# Editing a helical minibinder against a Flavobacteriales methylated-DNA--[protein]-cysteine S-methyltransferase

Target sequence: MEKALYKSPLGWIEICTSTNGVTHIHFIDAPSNPPKKTSPFLDLVVQQLDNYFIQQSKTFSFPLDPSGTDFQLEVWRMLHQIPHGTTLPYLKIAQKFGDIKKVRAIASAIAKNPILIAIPCHRVIGSDRSLVGYSGGLERKRKLLELEGFPKQNSLF

Starting binder sequence: SVEEEFRELIEDMQEFVRQMDRILKARRKVFLEQVARADDPEELEDVIRDHIRFLKDLERVTKKWLREFRELARRIRRGGRRGRR

Predicted starting complex, target first:
């Protein structure tokens, strides 16, 4: 299991990996004791995150290895399919899941997403376009959506 | 010693090979899944573009580590004086 730190435009990101892929991407406070070791796999993940933030890439091709219940894993797989630059309401995720009565359980699974950005929980919003929540904080959710084109850019009036 | 430092460098190179195997095995799984899901030429083009991006990223990472290995080997040979092992 390995870790890397990446200083993004939105703050420090910690990346954790297993032998099967990325297990965690989350925002952290400025590090006091950064790991000094890196690896080719971690360098690849960091390169792809940097490409995303500088808008040279809209997709990630590194493997993911999140841990969770079967239900959580299914929800996160559905999130993974939401394209860059689009958003979906929580209710629409529940409809795609095939059971609108599970919207609260689905929202809970979304909030527990261990791999921010690459599993794009920031692309799920309220039906009223409210941001609702984000484990990295609502300001970061807003900035990620702005990076991806939401709300519409160039509105300075 | 120089010999000890070269042996450590060889161990680092062996670890690099192990990590590259991990990256390629993981990428093959992703690529095969993307191909299996693609149903039209536009989706196939997206799969191809994504794979080319991966290859470019892999090239960049590989060139970084090649340079680091070459520089360390050079320092080990030259640094018998300064590179206090």
């Amino acid at each position: 299991m390995e870790k890397a730190l990446y200083k993004s435009p939105l703050g420090w990101i910690e990346i954790c990996t297993s032998t099967n892929g990325v297990t965690h991407i989350h925002f952290i406070d400025a590090p006091s004791n950064p790991p000094k070791k890196t690896s080719p796999f971690l360098d690849l993940v960091v390169q792809q995150l940097d490409n995303y933030f500088i808008q040279q890439s809209k997709t990630f091709s590194f493997p993911l290895d999140p841990s969770g219940t079967d239900f959580q894993l299914e929800v996160w797989r559905m999130l993974h399919q939401i394209p860059h630059g689009t958003t979906l309401p929580y209710l629409k995720i529940a409809q795609k899941f095939g059971d609108i009565k599970k919207v609260r359980a689905i929202a809970s699974a979304i909030a527990k997403n261990p791999i921010l950005i690459a599993i794009p929980c920031h692309r799920v919003i309220g039906s009223d376009r409210s941001l609702v929540g984000y484990s990295g904080g609502l300001e970061r959710k807003r900035k990620l959506l702005e990076l991806e084109g939401f709300p519409k850019q160039n509105s300075l009036f | 010693s120089v010999e000890e430092e070269f042996r450590e460098l060889i161990e680092d190179m062996q670890e690099f090979v192990r990590q590259m195997d991990r990256i390629l095995k993981a990428r093959r799984k992703v690529f095969l899944e993307q191909v299996a899901r693609a149903d039209d030429p536009e989706e196939l083009e997206d799969v191809i573009r994504d794979h080319i991006r991966f290859l470019k990223d892999l090239e960049r990472v590989t060139k970084k580590w090649l340079r680091e290995f070459r520089e360390l080997a050079r320092r080990i040979r030259r640094g018998g004086r300064r590179g206090r092992r």

The site is a target helix bearing P40, F41, D43, L44, Q47, Q48 and N51, together with nearby loops around T19, S39 and T59 to P63. The 85-residue binder addresses it with two helices. Initially, binder F16, I23, V61 and W65 gather around target P40, while binder D57, R60 and K64 make polar contacts along the target helix.

All structures and outcomes described here come from computational prediction, and none has been tested experimentally. Each variant is compared with its parent, the best design up to that point.

## F16Y/I23L/K64Q

This variant is predicted to be harmful. In the parent, F16 and I23 of the first binder helix cover target P40, with I23 also reaching F41 and L44, and K64 of the second helix forms a salt bridge with target D43. Glutamine removes that charge pairing, tyrosine adds a hydroxyl near a nonpolar contact, and leucine shifts a branch point. The variant has no reliable bound arrangement, so these possible causes cannot be separated.

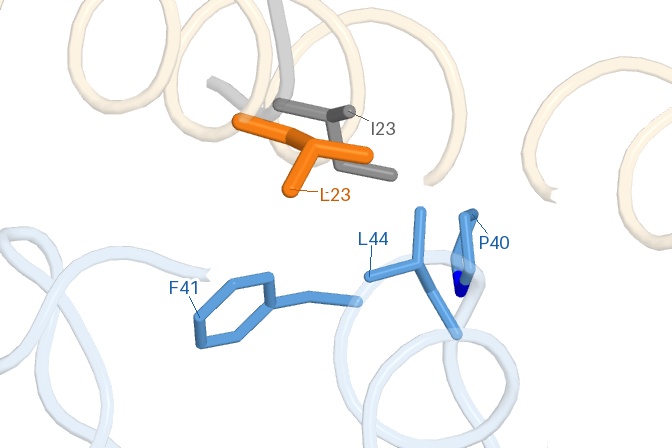
Binder edit I23L beside target P40, F41 and L44, with the old side chain in gray, the new one in orange and target residues in blue. In every panel, a dashed line is a polar contact in that particular model; some don't hold up in repeat predictions, and the text doesn't count them.

## A26Y

A26Y is predicted to be helpful. Alanine at this first-helix position reaches only target P63, whereas tyrosine lies against S61, F62 and P63. The gain belongs to this edit alone, and probably arises because the broad ring covers loop surface that a methyl group leaves open. The variant becomes the parent.

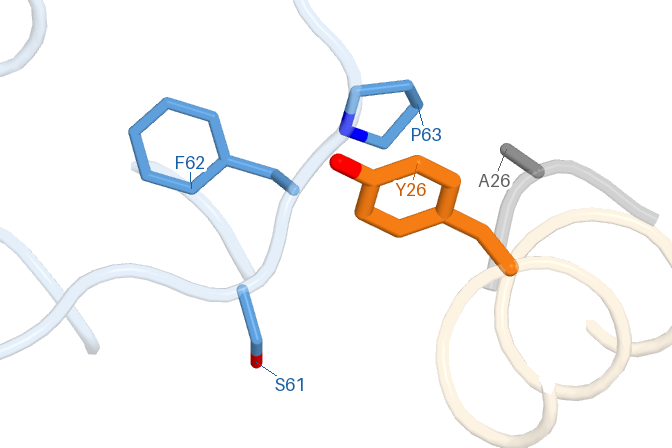
Binder edit A26Y with target S61, F62 and P63.

## I23V/F54M/V61Q

The prediction for I23V/F54M/V61Q is that it is very harmful. Binder I23 and V61 approach target L44 from opposite helices, with V61 also contacting P40 and D43, while F54 only grazes L44, Q48 and S61. No convincing complex emerges. Shortening one nonpolar side chain and making another polar may undermine the cover over L44, although the methionine could also contribute.

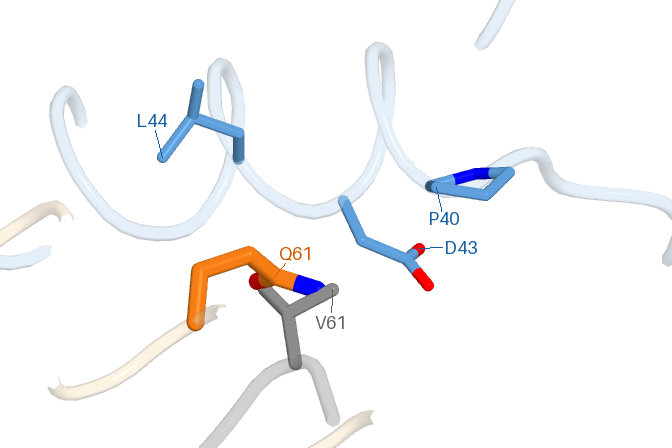
Binder edit V61Q with target P40, D43 and L44.

## R53K/D57M

This pair of second-helix edits is predicted to be severely harmful. Parent R53 rests against target Q56 and S57, and D57 lies on target Q47 and hydrogen bonds to N51. Lysine keeps the positive charge with a smaller head group, while methionine gives up the carboxylate. With the variant's placement uncertain, the contacts do not explain the loss.

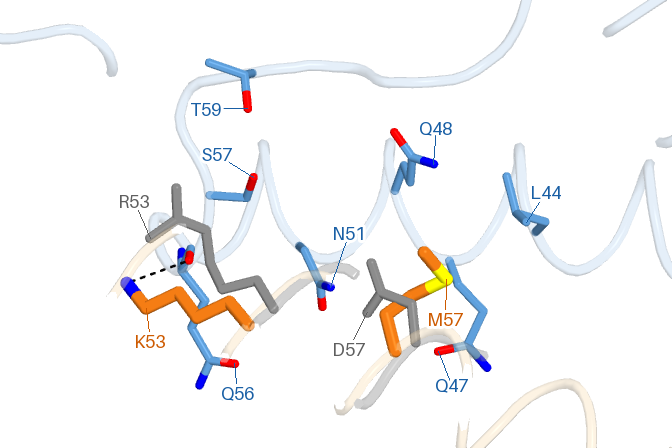
Binder edits R53K and D57M near target Q47, N51, Q56 and S57.

## D57S/W65M

D57S/W65M is also predicted to be very harmful, and it yields no dependable docking. Serine may be too short to reproduce the contacts of binder D57 with target Q47 and N51. Binder W65 spans target T38, S39 and P40 and hydrogen bonds to D43, and methionine offers neither its flat ring nor its donor group. Either loss could be responsible.

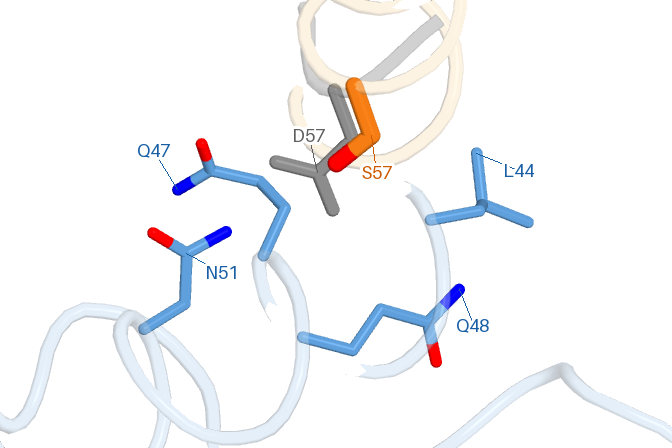
Binder edit D57S with target L44, Q47, Q48 and N51.

## Q34K

On its own, Q34K is predicted to be harmful. The first-helix glutamine has no persistent contact with the target, and lysine merely brushes target T59. These contacts do not account for the result, but the edit shows that a peripheral position can still matter.

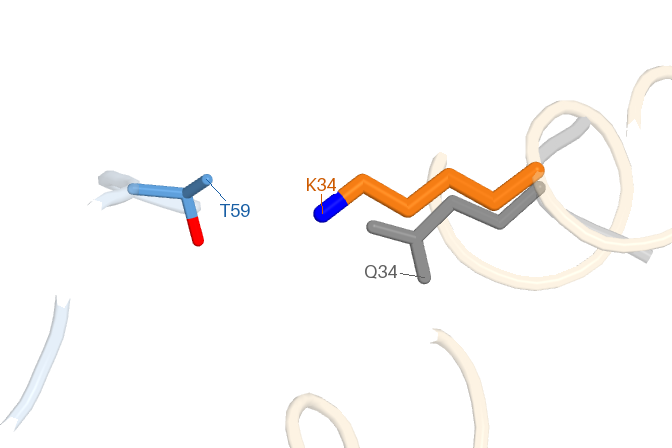
Binder edit Q34K near target T59.

## R22L/D57Y

Together, R22L and D57Y are predicted to be harmful. Binder R22 lies on target F41 and hydrogen bonds to the T19 backbone. Leucine instead contacts N20, F41 and P63, while binder R18 takes up the bond to T19.

On the second helix, Y57 leaves target Q47 and N51 for D43 and L44, and hydrogen bonds to the P40 backbone. Binder R60 loses its packing against Q47, and V61 and K64 lose theirs against D43. The bulky ring may be displacing its neighbours, though its effect is not isolated.

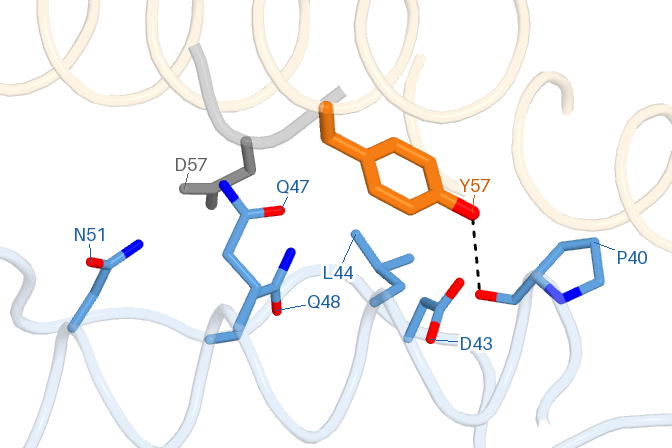
Binder edit D57Y among target P40, D43, L44, Q47 and N51.

## R22M/I23M

The double methionine variant is predicted to be helpful. Binder M22 contacts target N20, F41 and P63, as leucine did, and M23 retains the contacts of isoleucine with F41 and L44. Binder R18 again takes over the hydrogen bond to the T19 backbone, Q19 moves from target P40 to F41, and V30 reaches target S61.

Flexible nonpolar side chains plausibly suit the surface around F41 and P63. Neither edit can claim the gain alone, and both are carried forward.

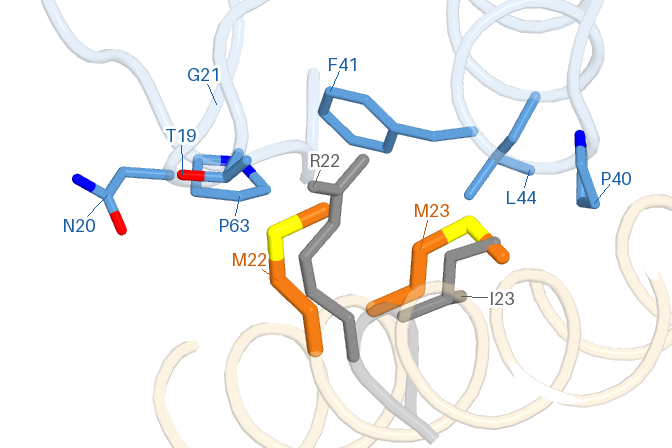
Binder edits R22M and I23M around target N20, F41, L44 and P63.

## M13I/V47A/D57I

These edits are predicted to be harmful in combination. Binder positions 13 and 47 make no sustained target contact before or after. I57 stays on target Q47 and adds Q48, but cannot hydrogen bond to N51. Elsewhere, binder V30 leaves target S61, Q19 gains contacts with target E2 and P40, and E15 comes close to the like-charged E2. That repulsion, the lost bond or altered packing within the binder could each contribute.

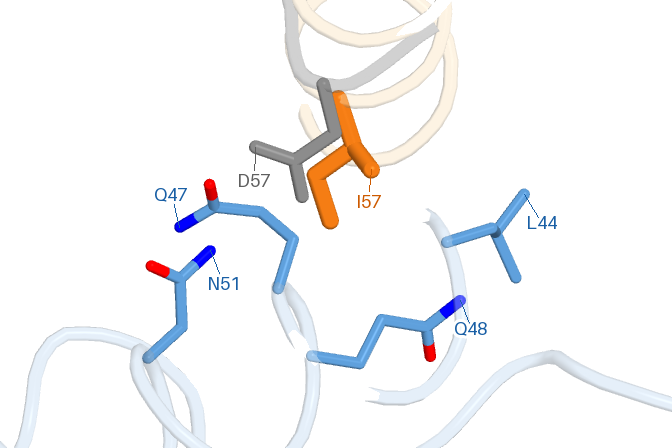
Binder edit D57I beside target L44, Q47, Q48 and N51.

## R18K/M23L

R18K/M23L is predicted to be harmless, leaving the design about level with the parent, which is retained. Binder K18 loses the arginine's hydrogen bond to the target T19 backbone, while L23 keeps the contacts with F41 and L44. Among other shifts, binder Y26 and V30 leave target S61 as F54 gains it.

The T19 bond thus seems dispensable here. Leucine is also tolerated at position 23 in this setting, which cautions against blaming it for the F16Y/I23L/K64Q result.

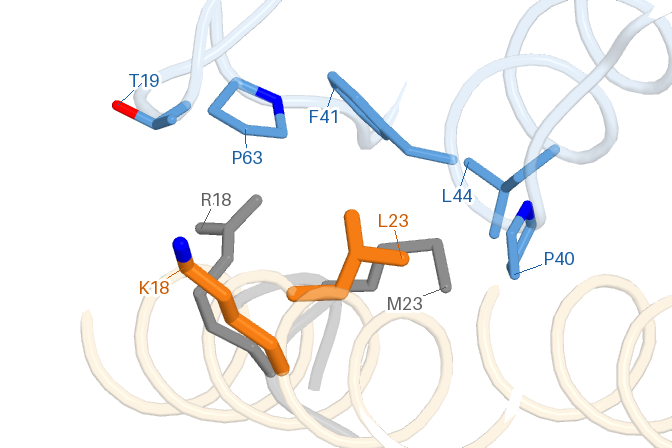
Binder edits R18K and M23L near target T19, F41 and L44.

## Q19H/D57S

A strongly harmful effect is predicted for Q19H/D57S. In the parent, binder Q19 lies against target F41 and hydrogen bonds to its backbone and to S39. A rigid histidine ring may be unable to match that geometry. The variant cannot be placed with confidence, and since D57S also occurs in an earlier very harmful variant, histidine need not be the cause.

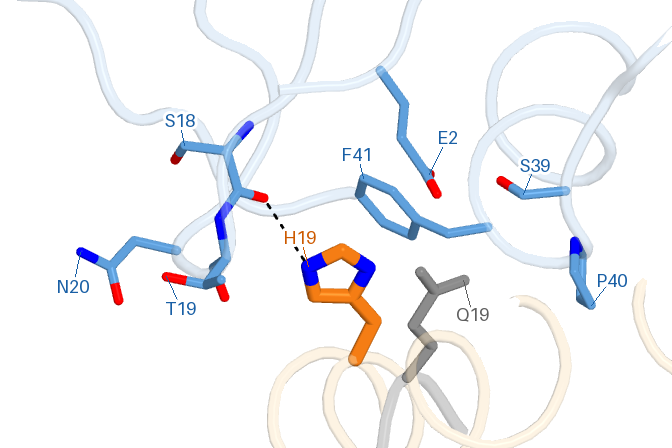
Binder edit Q19H with target T19, S39, P40 and F41.

## R53M/V61I/R74E

This second-helix variant is predicted to be helpful. Binder M53 still rests on target Q56, although the arginine's hydrogen bonds to that residue disappear. I61 meets the same target residues as valine, P40, D43 and L44, and its extra carbon may fill the space more closely. Position 74 stays clear of the target, so any effect of its charge reversal is presumably indirect. The edits enter the parent together, with their shares unresolved.

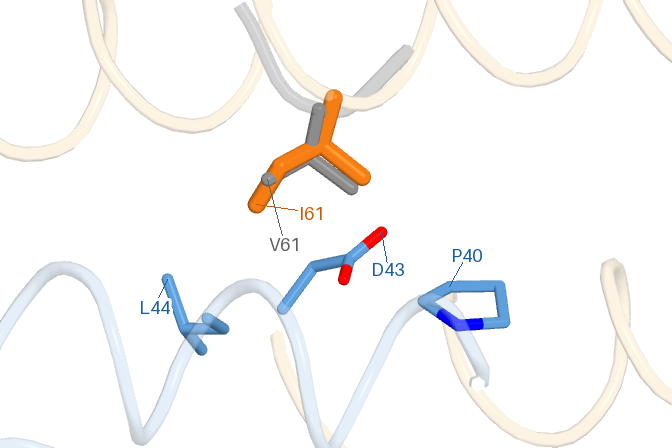
Binder edit V61I against target P40, D43 and L44.

## F16Y/F54L

F16Y/F54L is predicted to be very harmful, with no credible bound model. Parent F16 contacts target P40, and F54 now rests on L44. Leucine may leave a gap at position 54, or the tyrosine hydroxyl may be poorly accommodated near P40. Both variants containing F16Y fare badly, as do both that replace F54, but neither position is tested alone.

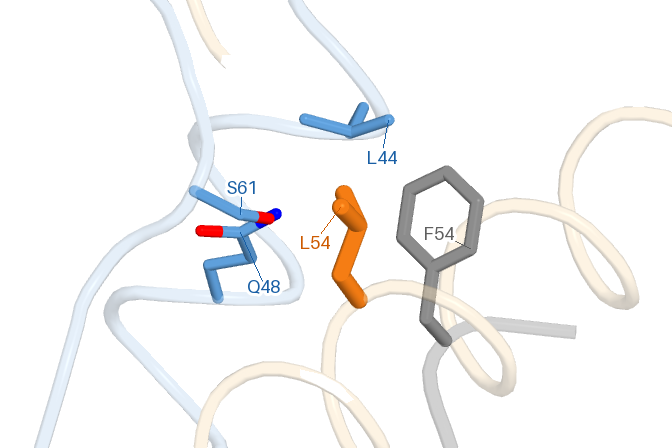
Binder edit F54L near target L44, Q48 and S61.

## Y26F/Q34H

For Y26F/Q34H, the predicted effect is severely harmful and the binding arrangement is unresolved. Phenylalanine keeps the ring that covers target S61, F62 and P63 and removes only the hydroxyl, for which no hydrogen bond to the target is seen. Binder Q34 makes just a glancing contact with target T59. The contacts do not explain so large a loss, and the earlier Q34K result leaves position 34 as plausible a cause as position 26.

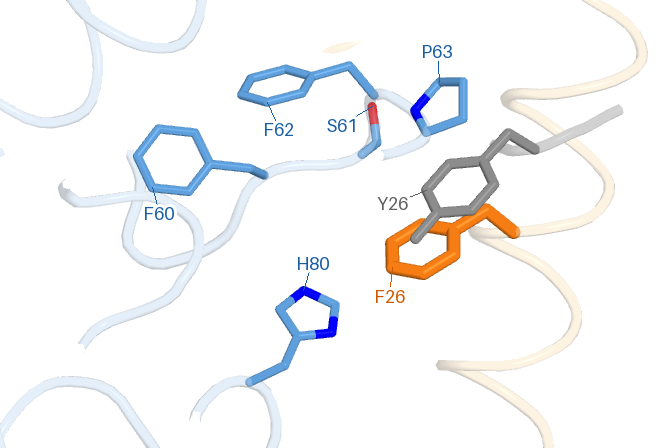
Binder edit Y26F with target S61, F62, P63 and H80.

## V47A/D57I

On the current parent, V47A/D57I is predicted to be helpful, and both edits are kept. Binder position 47 remains out of contact, and V30 leaves target S61. I57 gives up the hydrogen bond to target N51 but packs against L44 and Q47, plausibly extending the nonpolar cover provided by binder F54 and I61.

The same pair is part of the harmful M13I/V47A/D57I variant, where I57 meets Q48 rather than L44. The reversal could reflect the absence of M13I, the presence of R53M/V61I/R74E, or both.

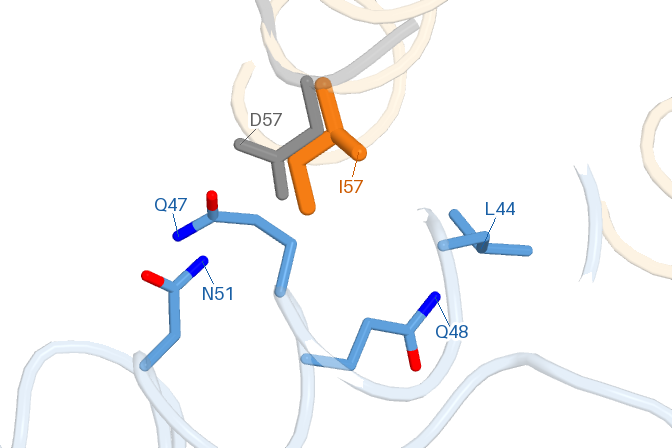
Binder edit D57I with target L44, Q47, Q48 and N51.

## The resulting design

The best design carries R22M/I23M/A26Y/V47A/R53M/D57I/V61I/R74E. It is predicted to be far better than the starting binder, and its interface is modelled with confidence.

Final binder sequence: SVEEEFRELIEDMQEFVRQMDMMLKYRRKVFLEQVARADDPEELEDAIRDHIMFLKILERITKKWLREFRELAERIRRGGRRGRR

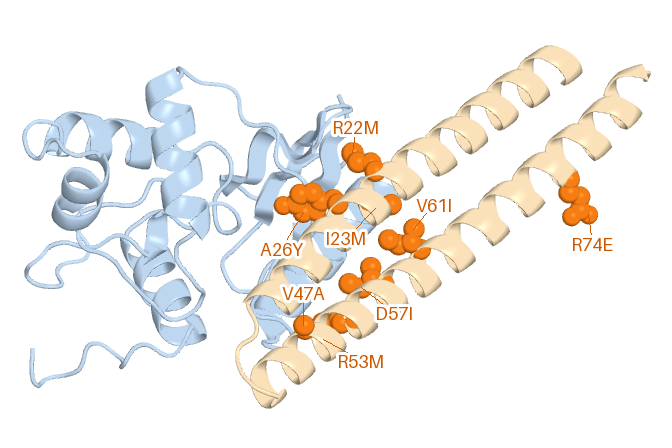
The whole final complex, with the target in pale blue, the binder in pale orange and side chains that differ from the start as orange spheres.

## What the target wants from a binder

The predictions favor nonpolar cover over target P40, F41 and L44, supplied by binder F16, M22, M23, F54, I57 and I61. Position 23 also appears to accept leucine, while the value of isoleucine at 57 seems to depend on its setting. The clearest individual gain is tyrosine at binder position 26, against target S61 to P63.

Around this core, the favored design keeps polar partners: binder Q19 for target S39 and the F41 backbone, D50 for T59, R60 for Q47, and K64 for D43. Binder W65 combines packing on target T38 to P40 with a hydrogen bond to D43. Hydrogen bonds to target T19, N51 and Q56 appear replaceable.

The predictions argue directly against lysine at binder position 34. On weaker evidence from combined edits, they also disfavor tyrosine at 16, serine, methionine or tyrosine at 57, glutamine at 61, and replacement of Q19, Y26, F54, K64 or W65.